Designing a nanobody against acetylglutamate kinase

A loop phenylalanine is the most distinctive residue at this site on acetylglutamate kinase, and the starting nanobody surrounds it with side chains from its framework, CDR1 and CDR3. The site also includes a short strand and helices that mix hydrophobic and charged residues.

Target sequence: MRVGVEMLYYEQNVDYPPFTLSRAQMELRDRVRMLWEQHDTWTLSAITSLVFGLPNADAVVSRLLRNPDDFKQVLQLYYGERIASNFRDLLKAHLSIAADLVNAAKAGDANAANAIERKWYANADAIAVLLGSINPYWPQEQWRRMLYRHLELVKRIAVDMLNGRYPASIAAYDENELHTLVMADVMSGGIIHQFHIT

Starting nanobody: QVQLQESGGGLVQAGGSLRLSCAASGRTSRLYLMGWFRQAPGKEREFVAAVRWVAPITYNADSVKGRFTISRDNAKNTVSLQMNSLKPEDTAVYYCAAEVKPPGSIRSDIYWGQGTQVTVSS

Predicted structure:
């Protein structure tokens, strides 16, 4: 079941308030923010190249698929190789399913697009399960709702682009960028709290 | 530039309630986080509560959990703090804070209000 634009909130005891971070806390936050910004950057590039059939599409998709490896390098420092690799693999699948969805939508194959979209949301559920299982400051339901919102925005970027609504596609990207920064700060904030980074 | 206007402070008896409001104006299209800090005389400014602007995730300091509720109204660019079961220890100047995320930066701009006095008498 999906929630519209309103997300359920949760109460959290905050020892590390979001407005004031130590140097070490800020460095982690900034690193995770960069990972999510690069995720957005290469997602937009990949959507653009696929939608318009650009000759660079394979190279751009290849670069986007490096982003999960970059996430692994950060998560591995805290959760070890096995967990970080599981996240990397789920995120790689996430990006591959998104590319498949764009291609199905471009082809006008509504049945394929719907089936792929269901797989995309099931993959998001799996990511939320993983994250919720490893950090008590990462409630699974909160991650599911944040990921669903992200997927909705990415779909809007692609659909508006396919239909020639370019200003609307860009507005959806800007909204998505701010949303993924929330996801980034939830991610780094949970690590800061769980591992007592000071 | 973002400007923050606080209201709702005052004098109240212990056990009473107050509602603070903070309205943001100016370049608010990239509001990211709004919240409240407080500072009692001779003490450092301390975090009270915050709410994320894009997703309504809230944060509360332990000292106010269960007594204070933060809320937002995105249409009015306003954050509110409902303070119930007030104690003399809650006496402080309460400051509104806003984080704005400029495009193309991994850093944020943080804006502060001028503060509003809350006094809880025993």

The structures and outcomes here all come from computational prediction, with no assay behind them. Numbering is sequential along each chain rather than by an antibody scheme. Each variant makes swaps in the working design, meaning the best binder so far.

1. The first variant has arginine in place of Pro56 in CDR2 and leucine in place of Ala97 in CDR3. The proline grazes target Tyr9, and the alanine rests against target Phe19. Predicted binding trails that of the working design. No reliable pose emerges, so contacts cannot explain the loss, though leucine may crowd Phe19 or CDR2 may miss its rigid proline.

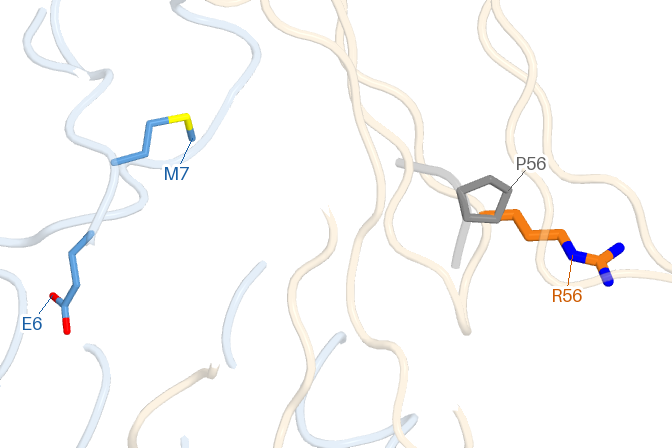
Arginine in place of Pro56 near target Glu6 and Met7, with the old side chain gray, the new one orange and target residues blue. These views use one predicted model apiece and draw its polar contacts as dashes; the text follows the consensus of the predictions, so the two can differ.

2. Next come valine in place of Thr58 in CDR2 and leucine in place of Ser108 in CDR3. The threonine lies against target Tyr9, and the serine hydrogen-bonds to target Arg33. Together they are predicted to be neutral for binding, and neither is kept. The pose shifts, Val58 has no lasting contact, and binder Glu99 loses its salt bridge to Arg33. New packing, including Leu108 against target Leu181, may compensate.

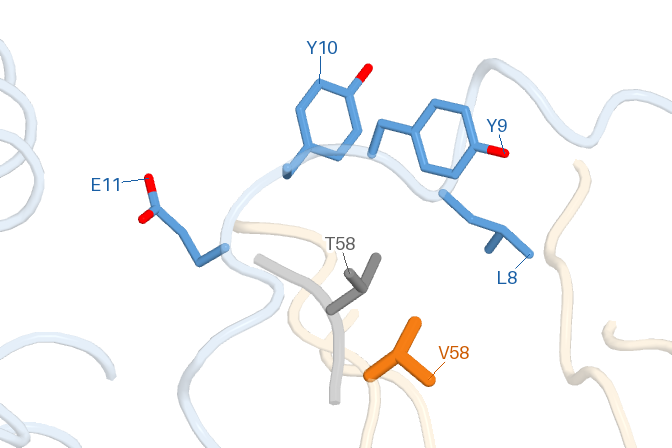
Valine in place of Thr58, beside target Leu8, Tyr9, Tyr10 and Glu11.

3. This variant puts tyrosine in place of Arg52 in CDR2 and valine in place of Ala98 in CDR3. The arginine touches target Val182 and pairs with target Asp185, while the alanine only brushes target Phe19. The variant is predicted to associate more readily and becomes the working design. Tyr52 keeps the Val182 contact without the salt bridge, and Val98 remains peripheral. An aromatic ring may suit this partly hydrophobic helix face, though the pair alone cannot assign credit.

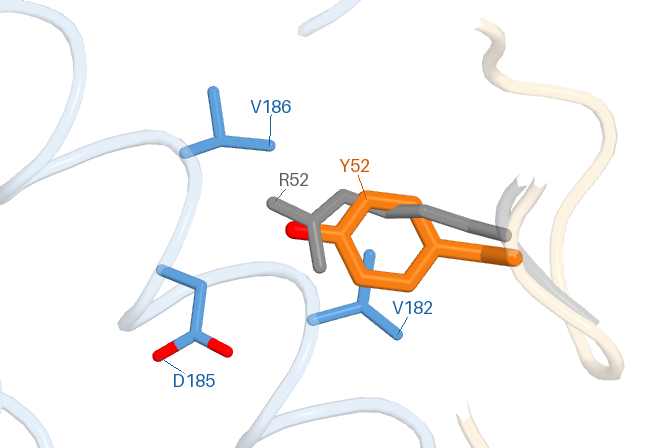
Tyrosine in place of Arg52, with target Val182, Asp185 and Val186.

4. Here serine goes in place of Arg30 in CDR1, and leucine in place of Ser108. The arginine forms a salt bridge with target Glu177 and leans on target Leu178, while Ser108 bonds to target Arg33. For this binder, the pair is expected to hinder binding. Ser30 holds no steady contact, Leu108 only skims the target, and binder Glu99 again loses Arg33. Since Leu108 is tolerated in variant 2, the missing arginine is the likelier cause.

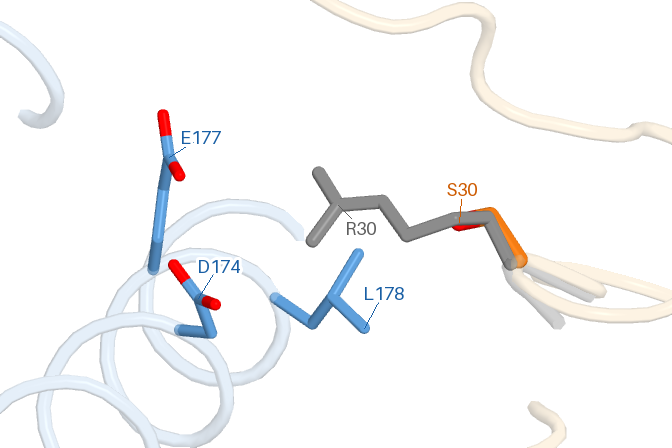
Serine in place of Arg30, with target Asp174, Glu177 and Leu178.

5. CDR3 takes isoleucine in place of Lys101 and glycine in place of Ser108. The lysine touches target Leu178 but sits near the positive target Arg33, the serine's hydrogen-bond partner. These swaps are predicted to strengthen binding, and both carry forward. Ile101 settles against target Leu181, Gly108 gives up the hydrogen bond, and binder Arg107 gains a salt bridge to target Asp30. Trading charge repulsion for hydrophobic packing plausibly outweighs the lost bond.

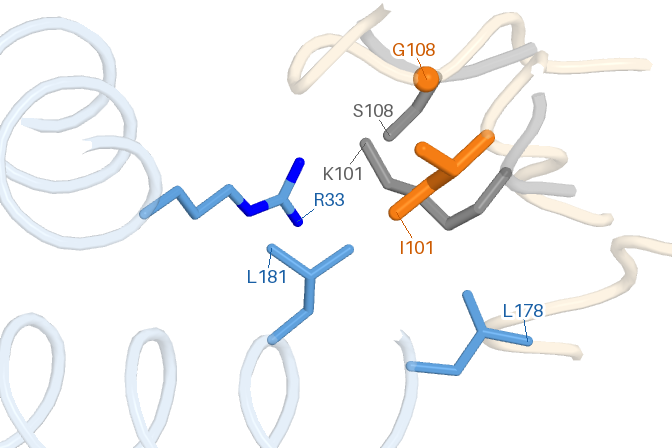
Isoleucine in place of Lys101 and glycine in place of Ser108, with target Arg33, Leu178 and Leu181.

6. The only swap is histidine in place of Tyr32 in CDR1. The tyrosine lies across target Leu181, Val182 and Asp185, hydrogen-bonding to the aspartate and to the backbone of the other two. Computed binding surpasses that of the working design, so histidine stays. It drops the backbone bonds but keeps the Asp185 bond and the hydrophobic contacts. The smaller ring may let its neighbors seat better, as binder Tyr52 now reaches Asp185.

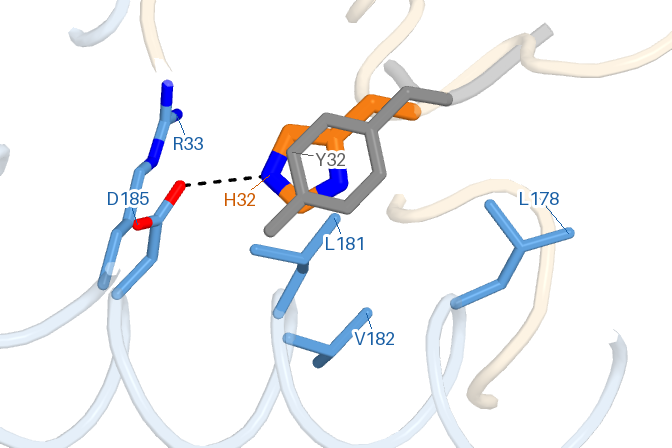
Histidine in place of Tyr32, with target Leu181, Val182 and Asp185.

7. Alanine returns in place of Val98, which makes only glancing contact with target Phe19. The swap is modelled as neutral for binding, and the working design keeps valine. Alanine is just as marginal at the interface, which suggests that Tyr52 supplies the gain in variant 3.

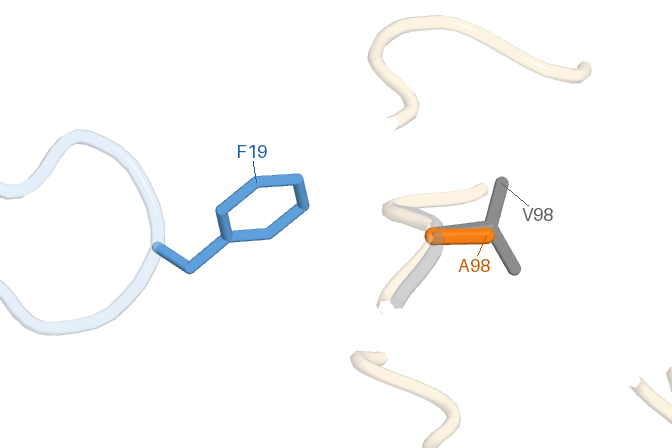
Alanine in place of Val98, near target Phe19.

8. CDR2 gets asparagine in place of Tyr52 and threonine in place of Tyr59. The first ring rests on target Val182 and Asp185, the second on target Gln12 and Val14. This variant is expected to associate less readily than the working design. Asn52 keeps Val182 and hydrogen-bonds to target Tyr16, but Thr59 hardly reaches its neighbors, and binder Asn60 loses a backbone bond to Gln12. Reduced aromatic packing is a plausible cause, though the two swaps are not separated.

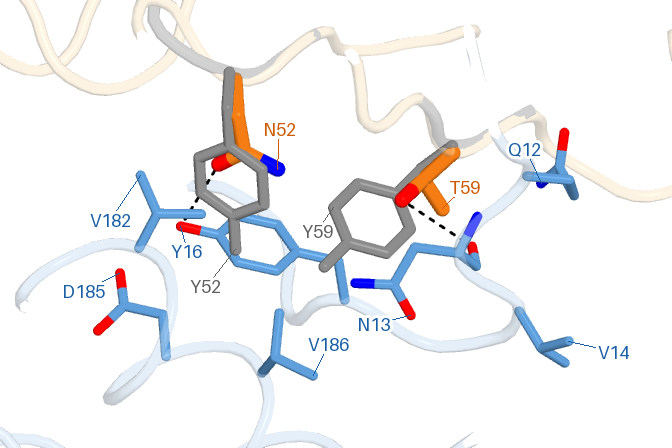
Asparagine in place of Tyr52 and threonine in place of Tyr59, with target Gln12, Val14, Tyr16, Val182 and Asp185.

9. Now tyrosine stands in place of His32, with valine in place of Ala55 in CDR2. Both old residues touch target Val182, and the histidine also engages target Leu181 and Asp185. In the prediction, the pair hinders binding. Tyr32 regains its backbone hydrogen bonds and Val55 still meets Val182, but packing is lost elsewhere, including binder Phe37 on target Pro17. This agrees with variant 6: the larger ring may cost more in fit than its extra bonds return.

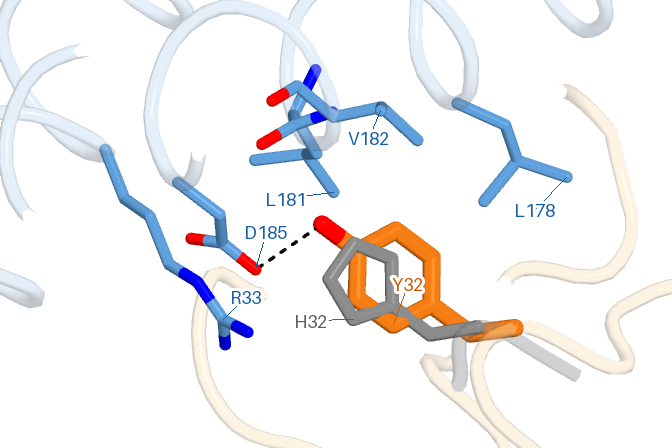
Tyrosine in place of His32, with target Leu181, Val182 and Asp185.

10. This variant has valine in place of Arg30, the binder's partner for target Glu177 and Leu178. The swap is predicted to weaken binding greatly. Valine maintains neither contact, presumably because it lacks both the charge for the glutamate and the reach for the leucine. As a lone swap, it supports the reading of variant 4.

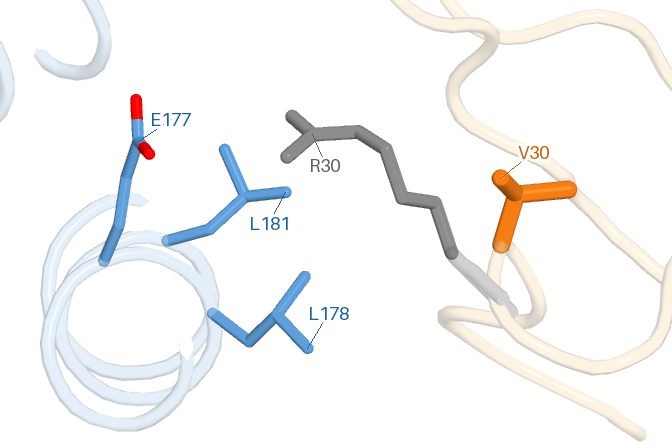
Valine in place of Arg30, with target Glu177, Leu178 and Leu181.

11. CDR3 receives lysine in place of Arg107 and serine in place of Gly108. The arginine pairs with target Asp30 while lying near target Arg29, and the glycine scarcely meets target Arg33. Predicted binding exceeds that of the working design, and both swaps are adopted. Lys107 keeps the salt bridge without the close like charge, and Ser108 hydrogen-bonds to Arg29 and Arg33. Either change could improve the match to this charged helix.

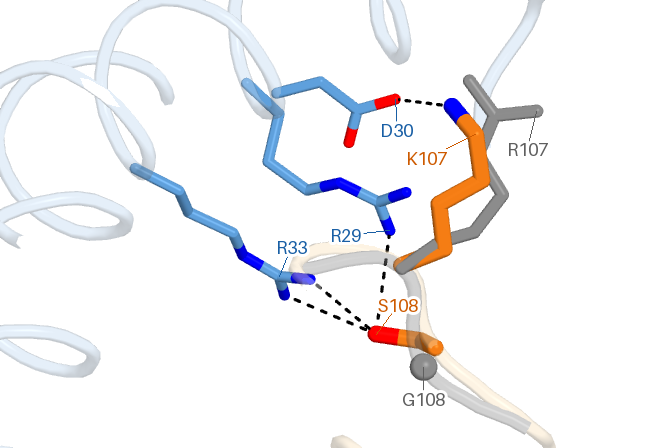
Lysine in place of Arg107 and serine in place of Gly108, with target Arg29, Asp30 and Arg33.

12. Asparagine goes in place of Val54, a CDR2 residue resting on target Leu178. The swap is computed to be neutral for binding and is not retained. Asn54 preserves the packing and adds a backbone hydrogen bond with target His179, while binder Phe47 loses target Val14. These changes may simply cancel.

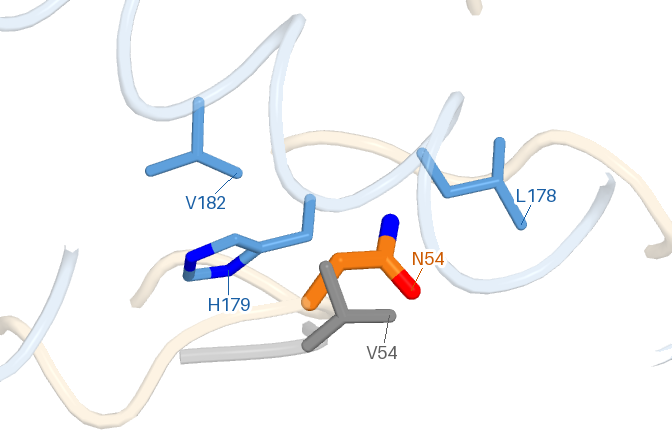
Asparagine in place of Val54, with target Leu178, His179 and Val182.

13. This time asparagine is in place of Tyr59, whose ring covers target Gln12 and Val14. The variant is predicted to associate about as readily as the working design, which keeps tyrosine. Asn59 makes only faint contact, but binder Tyr52 and Pro56 gain packing on target Asp185 and Tyr10, respectively. The ring at 59 thus looks dispensable, which points tentatively to position 52, or threonine specifically, in variant 8.

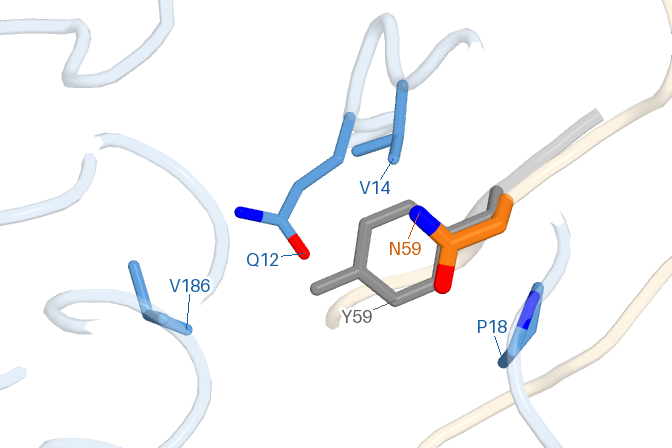
Asparagine in place of Tyr59, with target Gln12, Val14 and Pro18.

14. Isoleucine is tried in place of Val51, a CDR2 residue at the fringe of target Tyr9. For this binder the swap is binding-neutral in the model, so valine remains. Ile51 has no persistent target contact, which probably leaves its extra carbon nothing to contribute.

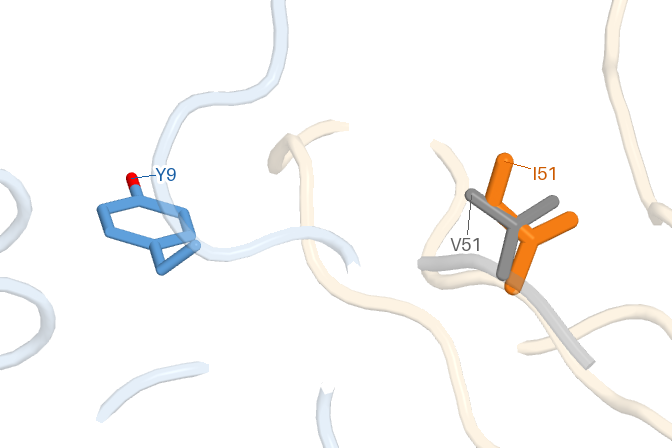
Isoleucine in place of Val51, near target Tyr9.

15. Threonine in place of Tyr59 comes with aspartate in place of Ser108. The tyrosine contacts target Gln12 and Val14, and the serine bonds to target Arg29 and Arg33. The pair is predicted to weaken binding sharply. Thr59 still touches Val14 and Asp108 forms salt bridges with both arginines, yet binder Glu99 loses Arg29 and binder Asn60 loses target Glu11. The new carboxylate may compete with Glu99, although Thr59, also present in variant 8, could share the blame.

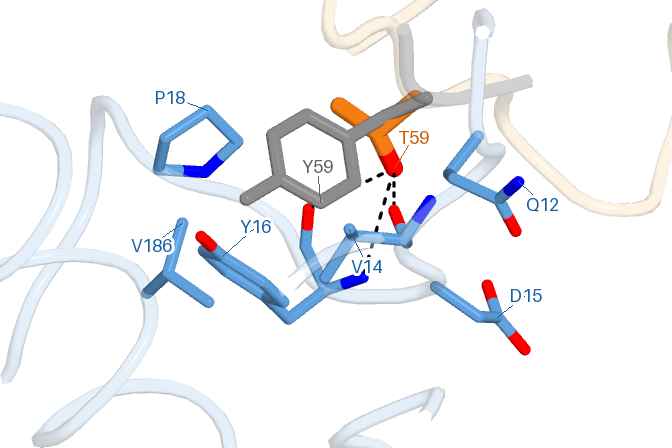
Threonine in place of Tyr59, with target Gln12, Val14, Tyr16 and Pro18.

16. Here the swaps are aspartate in place of Pro56 and proline in place of Ser108. Pro56 sits against target Tyr9 and shares a backbone hydrogen bond with target Tyr10, while Ser108 bonds to target Arg29 and Arg33. Modelled binding falls far behind that of the working design. Neither new residue holds on to the target, and binder Ile106 loses its backbone bond with Arg33. Removing one proline and adding another may distort both loops.

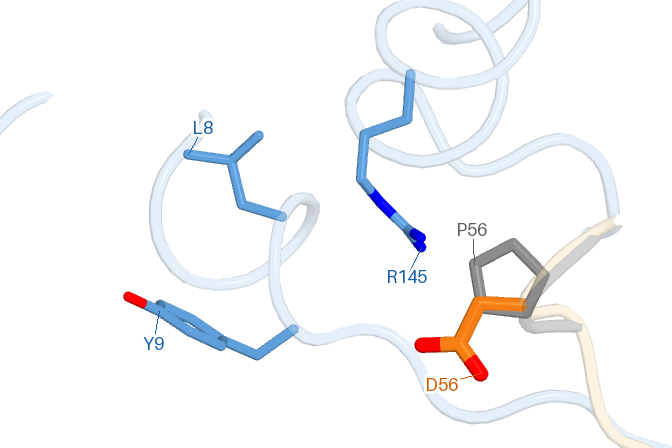
Aspartate in place of Pro56, with target Leu8, Tyr9 and Arg145.

17. Aspartate goes in place of both Gly35 in CDR1 and Ile101. The glycine lies just within reach of target Phe19, and the isoleucine presses on target Arg33 and Leu181. The pair is predicted to be strongly detrimental to binding. No dependable pose is available to explain it, but burying charges beside Phe19 and Leu181 would probably be costly.

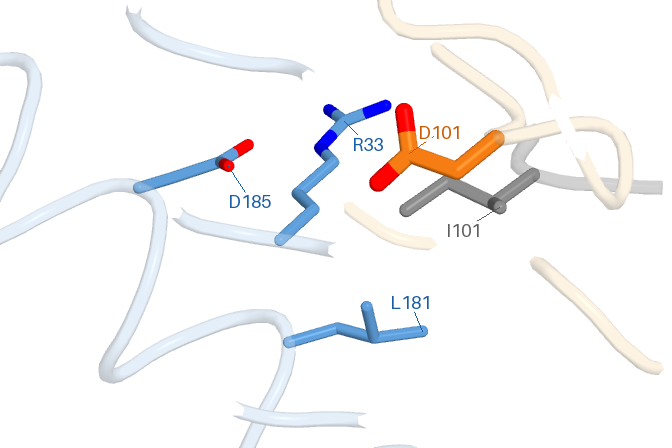
Aspartate in place of Ile101, overlaid on the working design's pose, with target Arg33, Leu181 and Asp185.

The best design overall is variant 11, predicted to bind far better than the starting nanobody. It carries histidine in place of Tyr32, tyrosine in place of Arg52, valine in place of Ala98, isoleucine in place of Lys101 and lysine in place of Arg107, with position 108 back at serine.

Final nanobody: QVQLQESGGGLVQAGGSLRLSCAASGRTSRLHLMGWFRQAPGKEREFVAAVYWVAPITYNADSVKGRFTISRDNAKNTVSLQMNSLKPEDTAVYYCAVEVIPPGSIKSDIYWGQGTQVTVSS

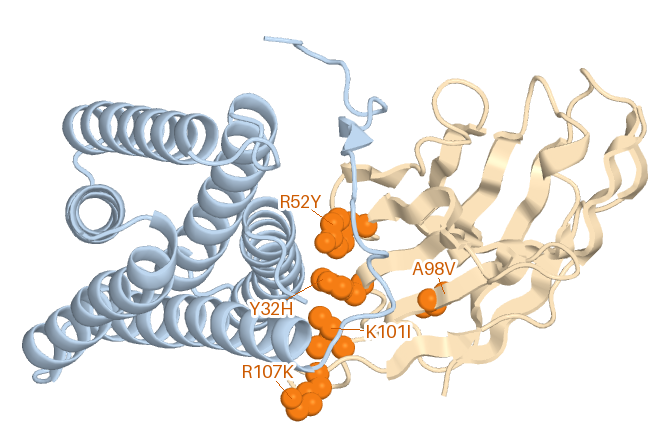
The final complex, with the target pale blue, the binder pale orange and side chains that differ from the start as orange spheres.

For this target, the predictions favor a largely hydrophobic cradle around its Pro17, Pro18 and Phe19, supplied by binder Leu33, Phe37, Phe47, Ala97 and Ile110, though most of these are never varied. Along the target strand, binder Pro56 and Thr58 pair through their backbones with Tyr10, and Thr58 also with Gln12.

Against the target helix from Glu177 to Asp185, the clearest preferences are a long, positive arginine at binder position 30 and histidine over tyrosine at 32. Paired swaps also support an aromatic residue at 52 and a hydrophobic one at 101. Facing target Arg29, Asp30 and Arg33, the favored binder arrangement is Glu99 and Lys107 for salt bridges, Ile106 for packing and a small hydrogen-bonding serine at 108. Binder positions 51, 54 and 98 tolerate the alternatives tried, and 59 accepts asparagine.

The predictions disfavor short, uncharged residues at binder position 30. With less certainty, because the swaps come in pairs, they also argue against charged replacements for Pro56, bulk at 97, threonine at 59, aspartate at 35 or 101, and aspartate or proline at 108. They favor an added hydrogen bond or salt bridge only when the surrounding interface still fits.